Side-chain substitutions in a minibinder against an MGMT family protein

The target was an MGMT family protein from Candidatus Acidifodinimicrobium mancum, or possibly one domain of it.

Target sequence: MDEKIRMKVLKALRRIPHGKVTTYKHLAEIVGTSPRAVGKILSTNDEPDYYPCYKVIRSDGRVGGYTINNRNNRETESEKIRRLRKDGINVKDGLVQSDFIVKMK

Starting minibinder sequence: QRLDVLSEAEKDELMARMKQIMIEVGAPPQLLNVLPPGDPEDVFMMLGIEEPRLSPEERAVYERMMEELDQLMEEFIEEVLRRQ

All structures and binding outcomes described here were computed rather than measured.

The first design introduced E41A/M66I into the starting binder, which served as the parent. E41 had grazed target K25 and P35, while M66 had rested against target R36. The pair was predicted to impair binding. A41 settled against K25 and P35, but I66 hardly reached R36, and binder D42 and M45 lost their hold on target R58. These losses may have outweighed new contacts, including a salt bridge from binder D39 to K25. The parent was retained.

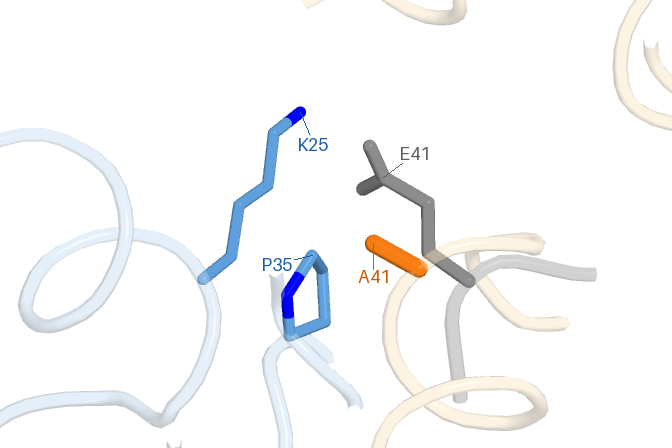
E41A beside target K25 and P35, with the old side chain in gray, the new one in orange and target residues in blue. Here and below, any dashes link polar atoms that lie close in one sampled model; only those that persist from model to model count as bonds in the text.

In M45F/M46D/R53I, M45 had lain against target Y24, P35 and R58, M46 had brushed R58, and R53 had run along target N70, R71 and N72, hydrogen bonding to the N70 backbone. Binding was predicted to be greatly impaired, and the design was discarded. No reliable complex emerged. A rigid ring may have fitted poorly in place of methionine, and isoleucine could not supply the arginine's hydrogen bond, but the effects could not be separated.

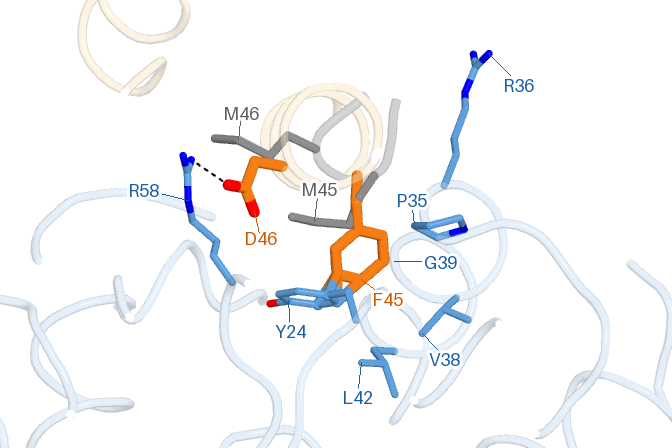
M45F/M46D among target residues including Y24, P35 and R58.

M46E was then made alone, at the methionine that lightly touched target R58. It was predicted to leave binding essentially unchanged, so the parent stayed. E46 formed a salt bridge with R58, but binder D42 lost its own bridge to that arginine and other contacts slipped. One ion pair had apparently been traded for another.

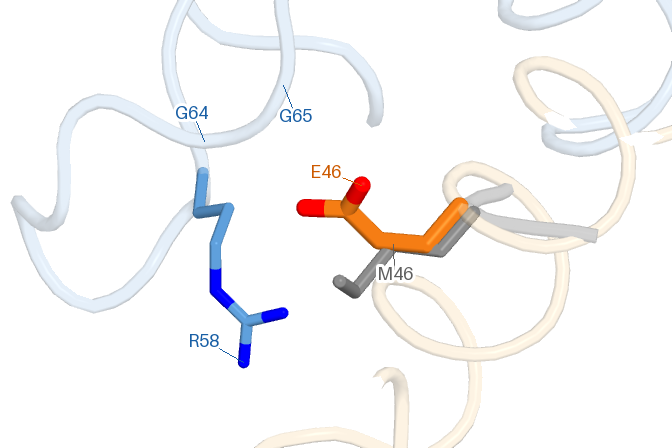
M46E with target R58, G64 and G65.

I49M replaced a residue in the binder's third helix that sat against target Y24, G39 and S43, with a backbone hydrogen bond to S43. This substitution was predicted to improve binding and gave a new parent. M49 kept those contacts and also reached target G65, while binder M45 shifted from target R58 toward G39. Glycines leave the backbone exposed, and the longer, unbranched methionine probably covered this surface better than isoleucine.

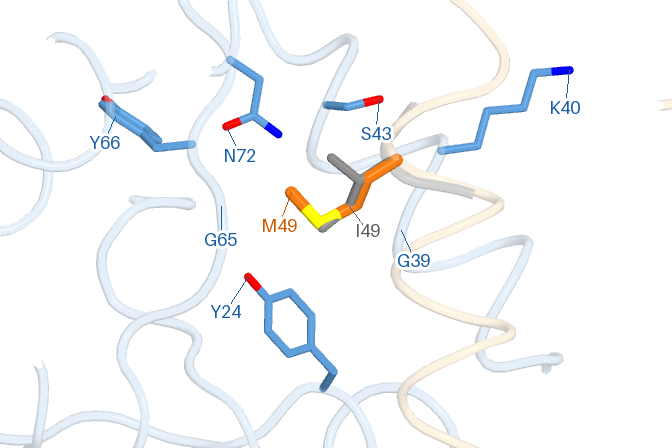
I49M amid target residues including Y24, G39, S43 and G65.

M15K/M46E/M73A followed. M46 had only skimmed target R58, and M15 and M73, in the first and fourth helices, had made no lasting target contact. The combination was predicted to improve binding and became the parent. E46 again bridged to R58, the backbone of binder P37 hydrogen bonded to the same arginine, and binder E63 paired with target R36. K15 and A73 stayed out of contact. Because M46E alone had been neutral in the earlier parent, the gain may have depended on the distant substitutions or on the presence of M49.

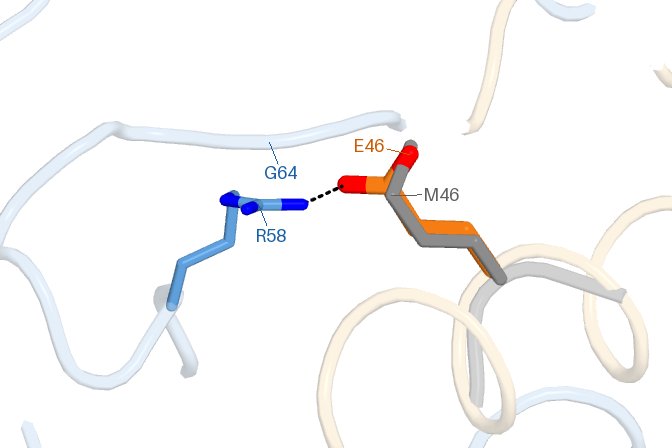
M46E with target R58 and G64.

E41H/E46P altered a glutamate lying against target K25 and P35 and the glutamate paired with target R58. A severe impairment of binding was predicted, and neither substitution was kept. The binder could not be placed with confidence. Both negative charges had been removed from beside basic target residues, and proline may also have distorted the third helix.

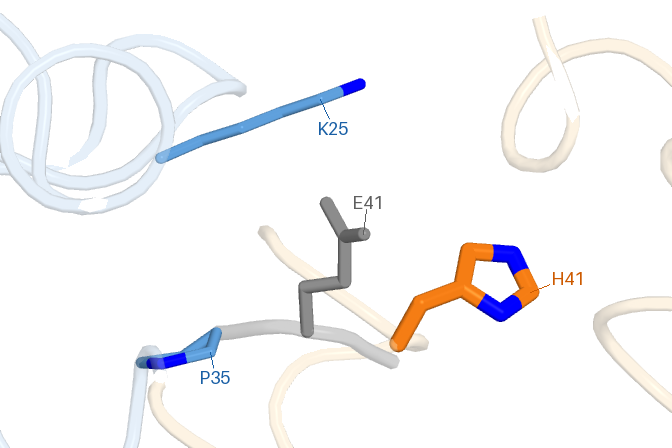
E41H near target K25 and P35, with the variant laid onto the parent's pose.

Q1S/E41D changed the N-terminal glutamine, which had no persistent target contact, and the same glutamate beside target K25 and P35. The design was predicted to improve binding and replaced the parent. D41 remained against both residues and added a salt bridge to K25, while binder D42 gained a hydrogen bond to target S59. S1 just reached target K25 and E29. The shorter acid plausibly positioned its charge better for the lysine, although a contribution from S1 could not be excluded.

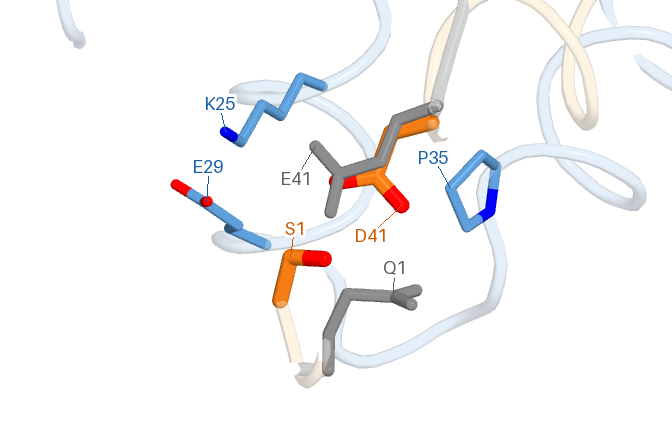
E41D and Q1S with target K25, E29 and P35.

D12A removed an acid in the first helix that had no regular contact with the target. No appreciable change in binding was predicted, and it was not adopted. A12 likewise stayed clear of the target, suggesting that this position mattered little to recognition.

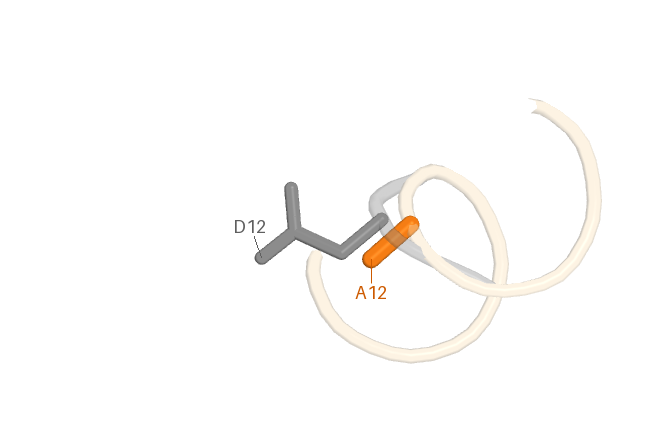
D12A, with no target residue near enough to be drawn.

In F44A/P52L, the phenylalanine had made glancing contact with target P35 and R36, and the proline had nestled against target K40 and T44. These substitutions were predicted to impair binding and were set aside. A44 retained the marginal contacts, but L52 touched only K40. Binder M49 also came away from target S43, and D41 lost its bridge to target K25. Losing the rigid proline or the bulk of phenylalanine may have shifted the third helix.

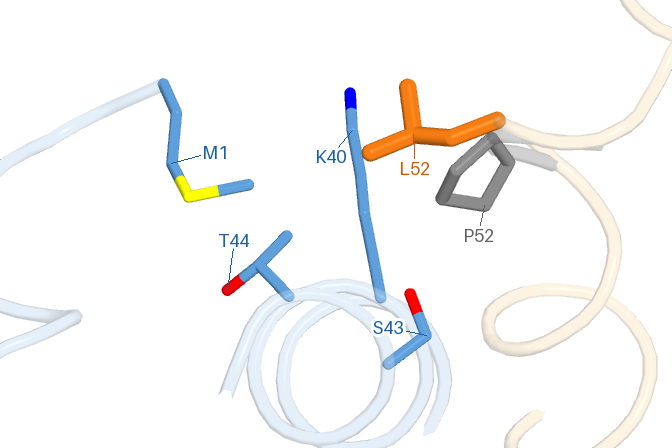
P52L with target M1, K40, S43 and T44.

F44Y/M49Q/E50F combined changes at the lightly engaged F44, at M49, which covered target Y24, G39, S43 and G65, and at E50, which hydrogen bonded to target N72. The result was predicted to impair binding substantially, leaving the parent in place. Y44 behaved much like phenylalanine. Q49 gained a hydrogen bond to N72 but left Y24 and G65, and F50 found no stable partner. Polar glutamine probably suited this surface less well than either methionine or isoleucine, though the loss of E50 could also have contributed.

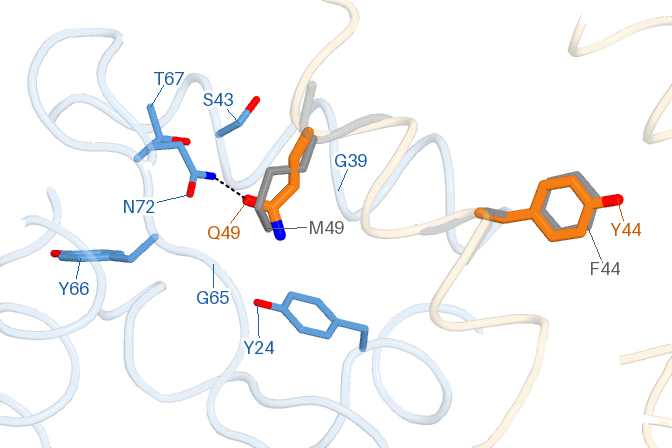
M49Q and F44Y with target residues including Y24, G39, S43, G65 and N72.

The next design carried D42T/F44D/R53T. D42 had leaned on target R58 and hydrogen bonded to the side chain and backbone of target S59, F44 had bordered target P35 and R36, and R53 had engaged target N70 to N72. Predicted binding was strongly impaired, and the design was dropped. Its placement was too uncertain to assign contacts. Threonine presumably lacked both the charge of D42 and the reach of R53, and an acid at position 44 may have disturbed the binder's own packing.

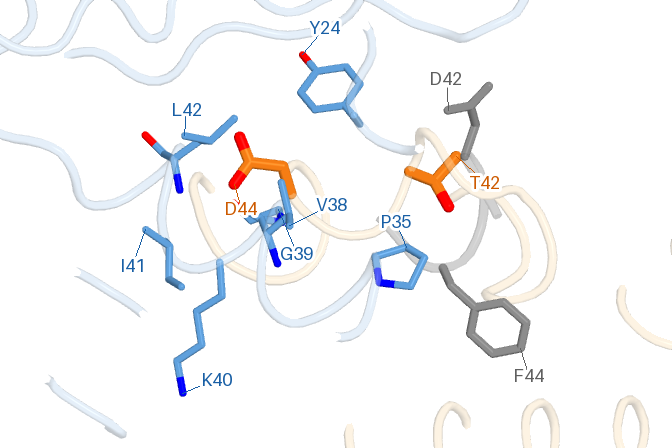
F44D and D42T laid onto the parent's pose, near target residues including Y24, P35, G39 and K40.

D41G/E63A replaced the aspartate that adjoined target P35 and paired with target K25, along with the glutamate paired with target R36. This was predicted to impair binding severely and was not carried forward. No dependable binding arrangement was found. Losing acidic partners for the target's basic side chains was a likely cause, perhaps compounded by glycine loosening the helix.

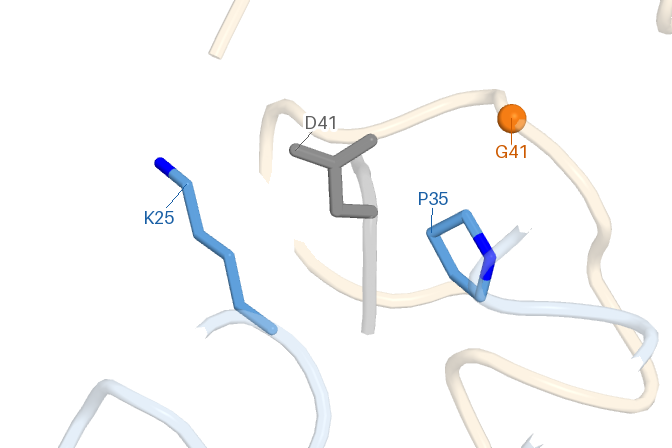
D41G beside target K25 and P35, superimposed on the parent's pose.

G38D/D41L/D42T involved a loop glycine at the edge of target R58 and D60, together with the aspartates that engaged target K25 and target R58 and S59. A large impairment of binding was predicted, so the parent remained. The complex could not be modelled convincingly. The helix had lost its carboxylates at these sites, and the new one at position 38 may have been repelled by D60.

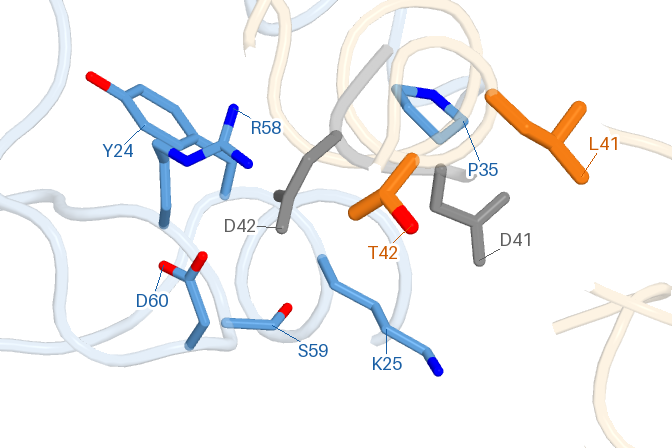
D42T and D41L laid onto the parent's pose, with target residues including K25, P35, R58 and S59.

G38S/D39L changed that same glycine near target R58 and D60 and its loop neighbour, which formed a salt bridge with target K25. The substitutions were predicted to impair binding greatly and were rejected. The binder had no well-defined position on the target. Leucine could not pair with the lysine, and the loop may have needed a backbone conformation that glycine adopts most easily.

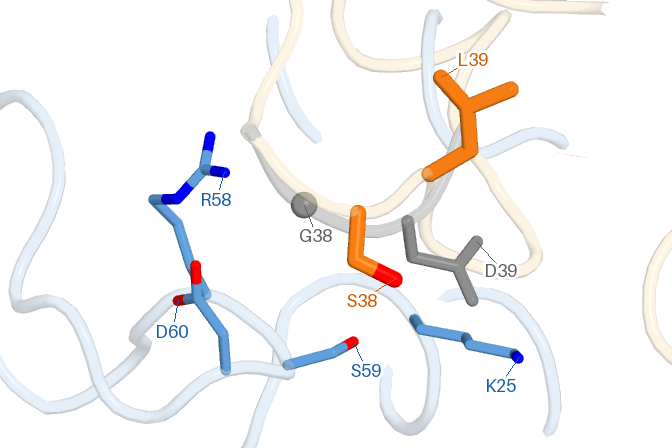
G38S and D39L overlaid on the parent's pose, with target K25, R58, S59 and D60.

In D42H/M66N, the aspartate had contacted target R58 and S59, and the methionine had lain along target R36. Binding was predicted to be heavily impaired, and the parent was kept. The model gave no trustworthy interface. Histidine may have been too bulky for the aspartate's site, while the short, polar asparagine was probably a poor partner for the aliphatic part of the arginine.

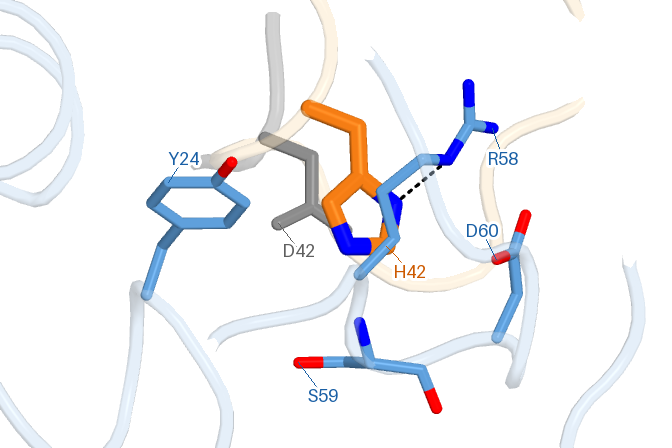
D42H with target Y24, R58, S59 and D60.

G38A/E46R/E51R altered the glycine bordering target R58 and D60, the glutamate bridged to R58, and E51, which formed salt bridges with target R36 and K40. The design was predicted to impair binding sharply and went no further. It yielded no credible docked structure. Placing arginines opposite basic target residues probably turned attraction into repulsion, although the loss of the glycine may also have mattered.

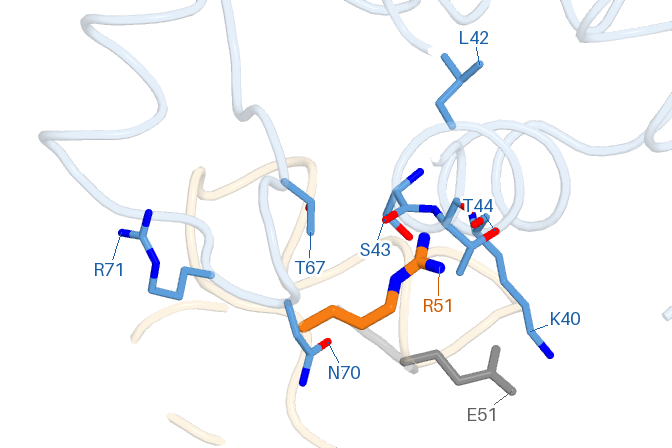
E51R laid onto the parent's pose, with target residues including K40, S43, T44 and R71.

S1Y/D42E/D70N replaced a serine in slight contact with target K25 and E29, the aspartate at target R58 and S59, and a fourth-helix aspartate that grazed target R36. Together they were predicted to impair binding greatly, and none was retained. Y1 and N70 of the binder made no lasting target contact. E42 kept the hydrogen bonds to S59 and bridged to R58, but it also approached the like-charged target D60, and binder D41 lost its bridge to K25. The longer acid may have displaced the helix, though these contacts did not fully explain so large an effect.

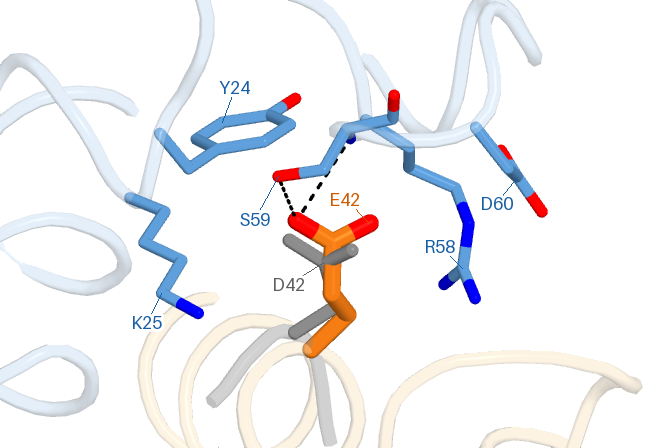
D42E with target Y24, K25, R58, S59 and D60.

R59E reversed the charge of a fourth-helix residue that had no steady partner on the target. On its own, it was predicted to impair binding severely, and the parent was unchanged. No confident complex was obtained. Target contacts did not explain this result; R59 may instead have stabilized the binder's acid-rich fold.

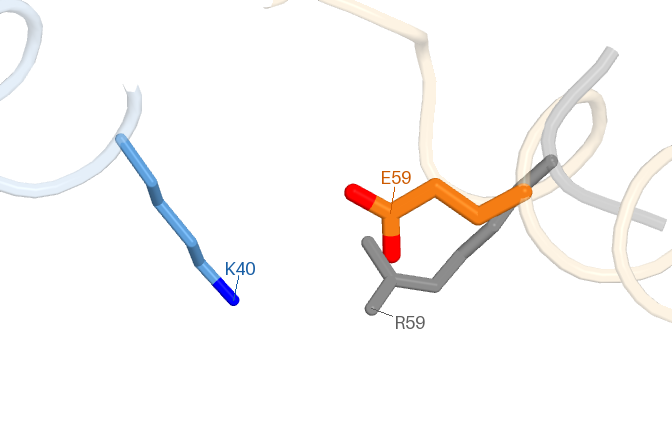
R59E near target K40, with the variant placed on the parent's pose.

P36G/Q71R changed a loop proline and a fourth-helix glutamine, neither of which consistently touched the target. The pair was predicted to improve binding and was adopted. G36 and R71 of the binder also stayed out of contact, so the interface offered no direct explanation. Greater loop freedom or more favorable charge interactions within the binder were possible reasons.

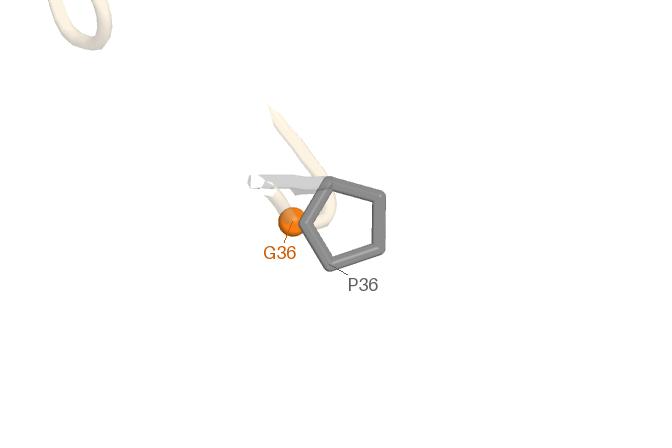
P36G, with no target residue close enough to be shown.

This design was the best overall. It carried Q1S/M15K/P36G/E41D/M46E/I49M/Q71R/M73A, had a confidently modelled interface, and was predicted to bind far better than the starting binder.

Final minibinder sequence: SRLDVLSEAEKDELKARMKQIMIEVGAPPQLLNVLGPGDPDDVFMELGMEEPRLSPEERAVYERMMEELDRLAEEFIEEVLRRQ

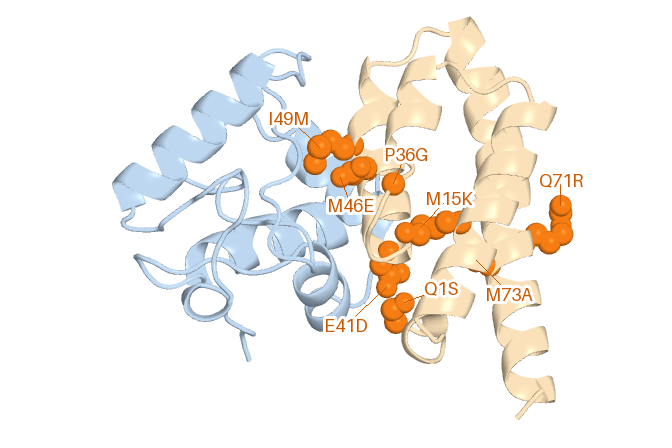
The whole final complex, with the target in pale blue, the binder in pale orange and side chains that differ from the start as orange spheres.

Overall, the predictions favored a binder whose third helix offered flexible hydrophobic side chains flanked by acids. M45 and M49 covered the target surface formed by Y24, P35, G39, S43 and G65, and methionine at position 49 was the only improvement traced to a single substitution. Around them, binder D4, D39 and D41 paired with target K25, D42 and E46 engaged target R58, with D42 also bonding to S59, and E51 paired with target K40. Binder P52 fitted against target K40 and T44, E50 and R53 hydrogen bonded to target N72 and N70 respectively, and Y62 and M66 supplied nonpolar contact with target R36.

The predictions favored short acids at binder positions 41 and 42 and retention of G38 and R59. They disfavored removing or reversing the acids facing the target's lysines and arginines, introducing proline at position 46, and putting an aromatic ring at position 45 or a polar side chain at position 49. Most of these preferences were inferred from combined substitutions and were therefore less certain than those for M49 and R59.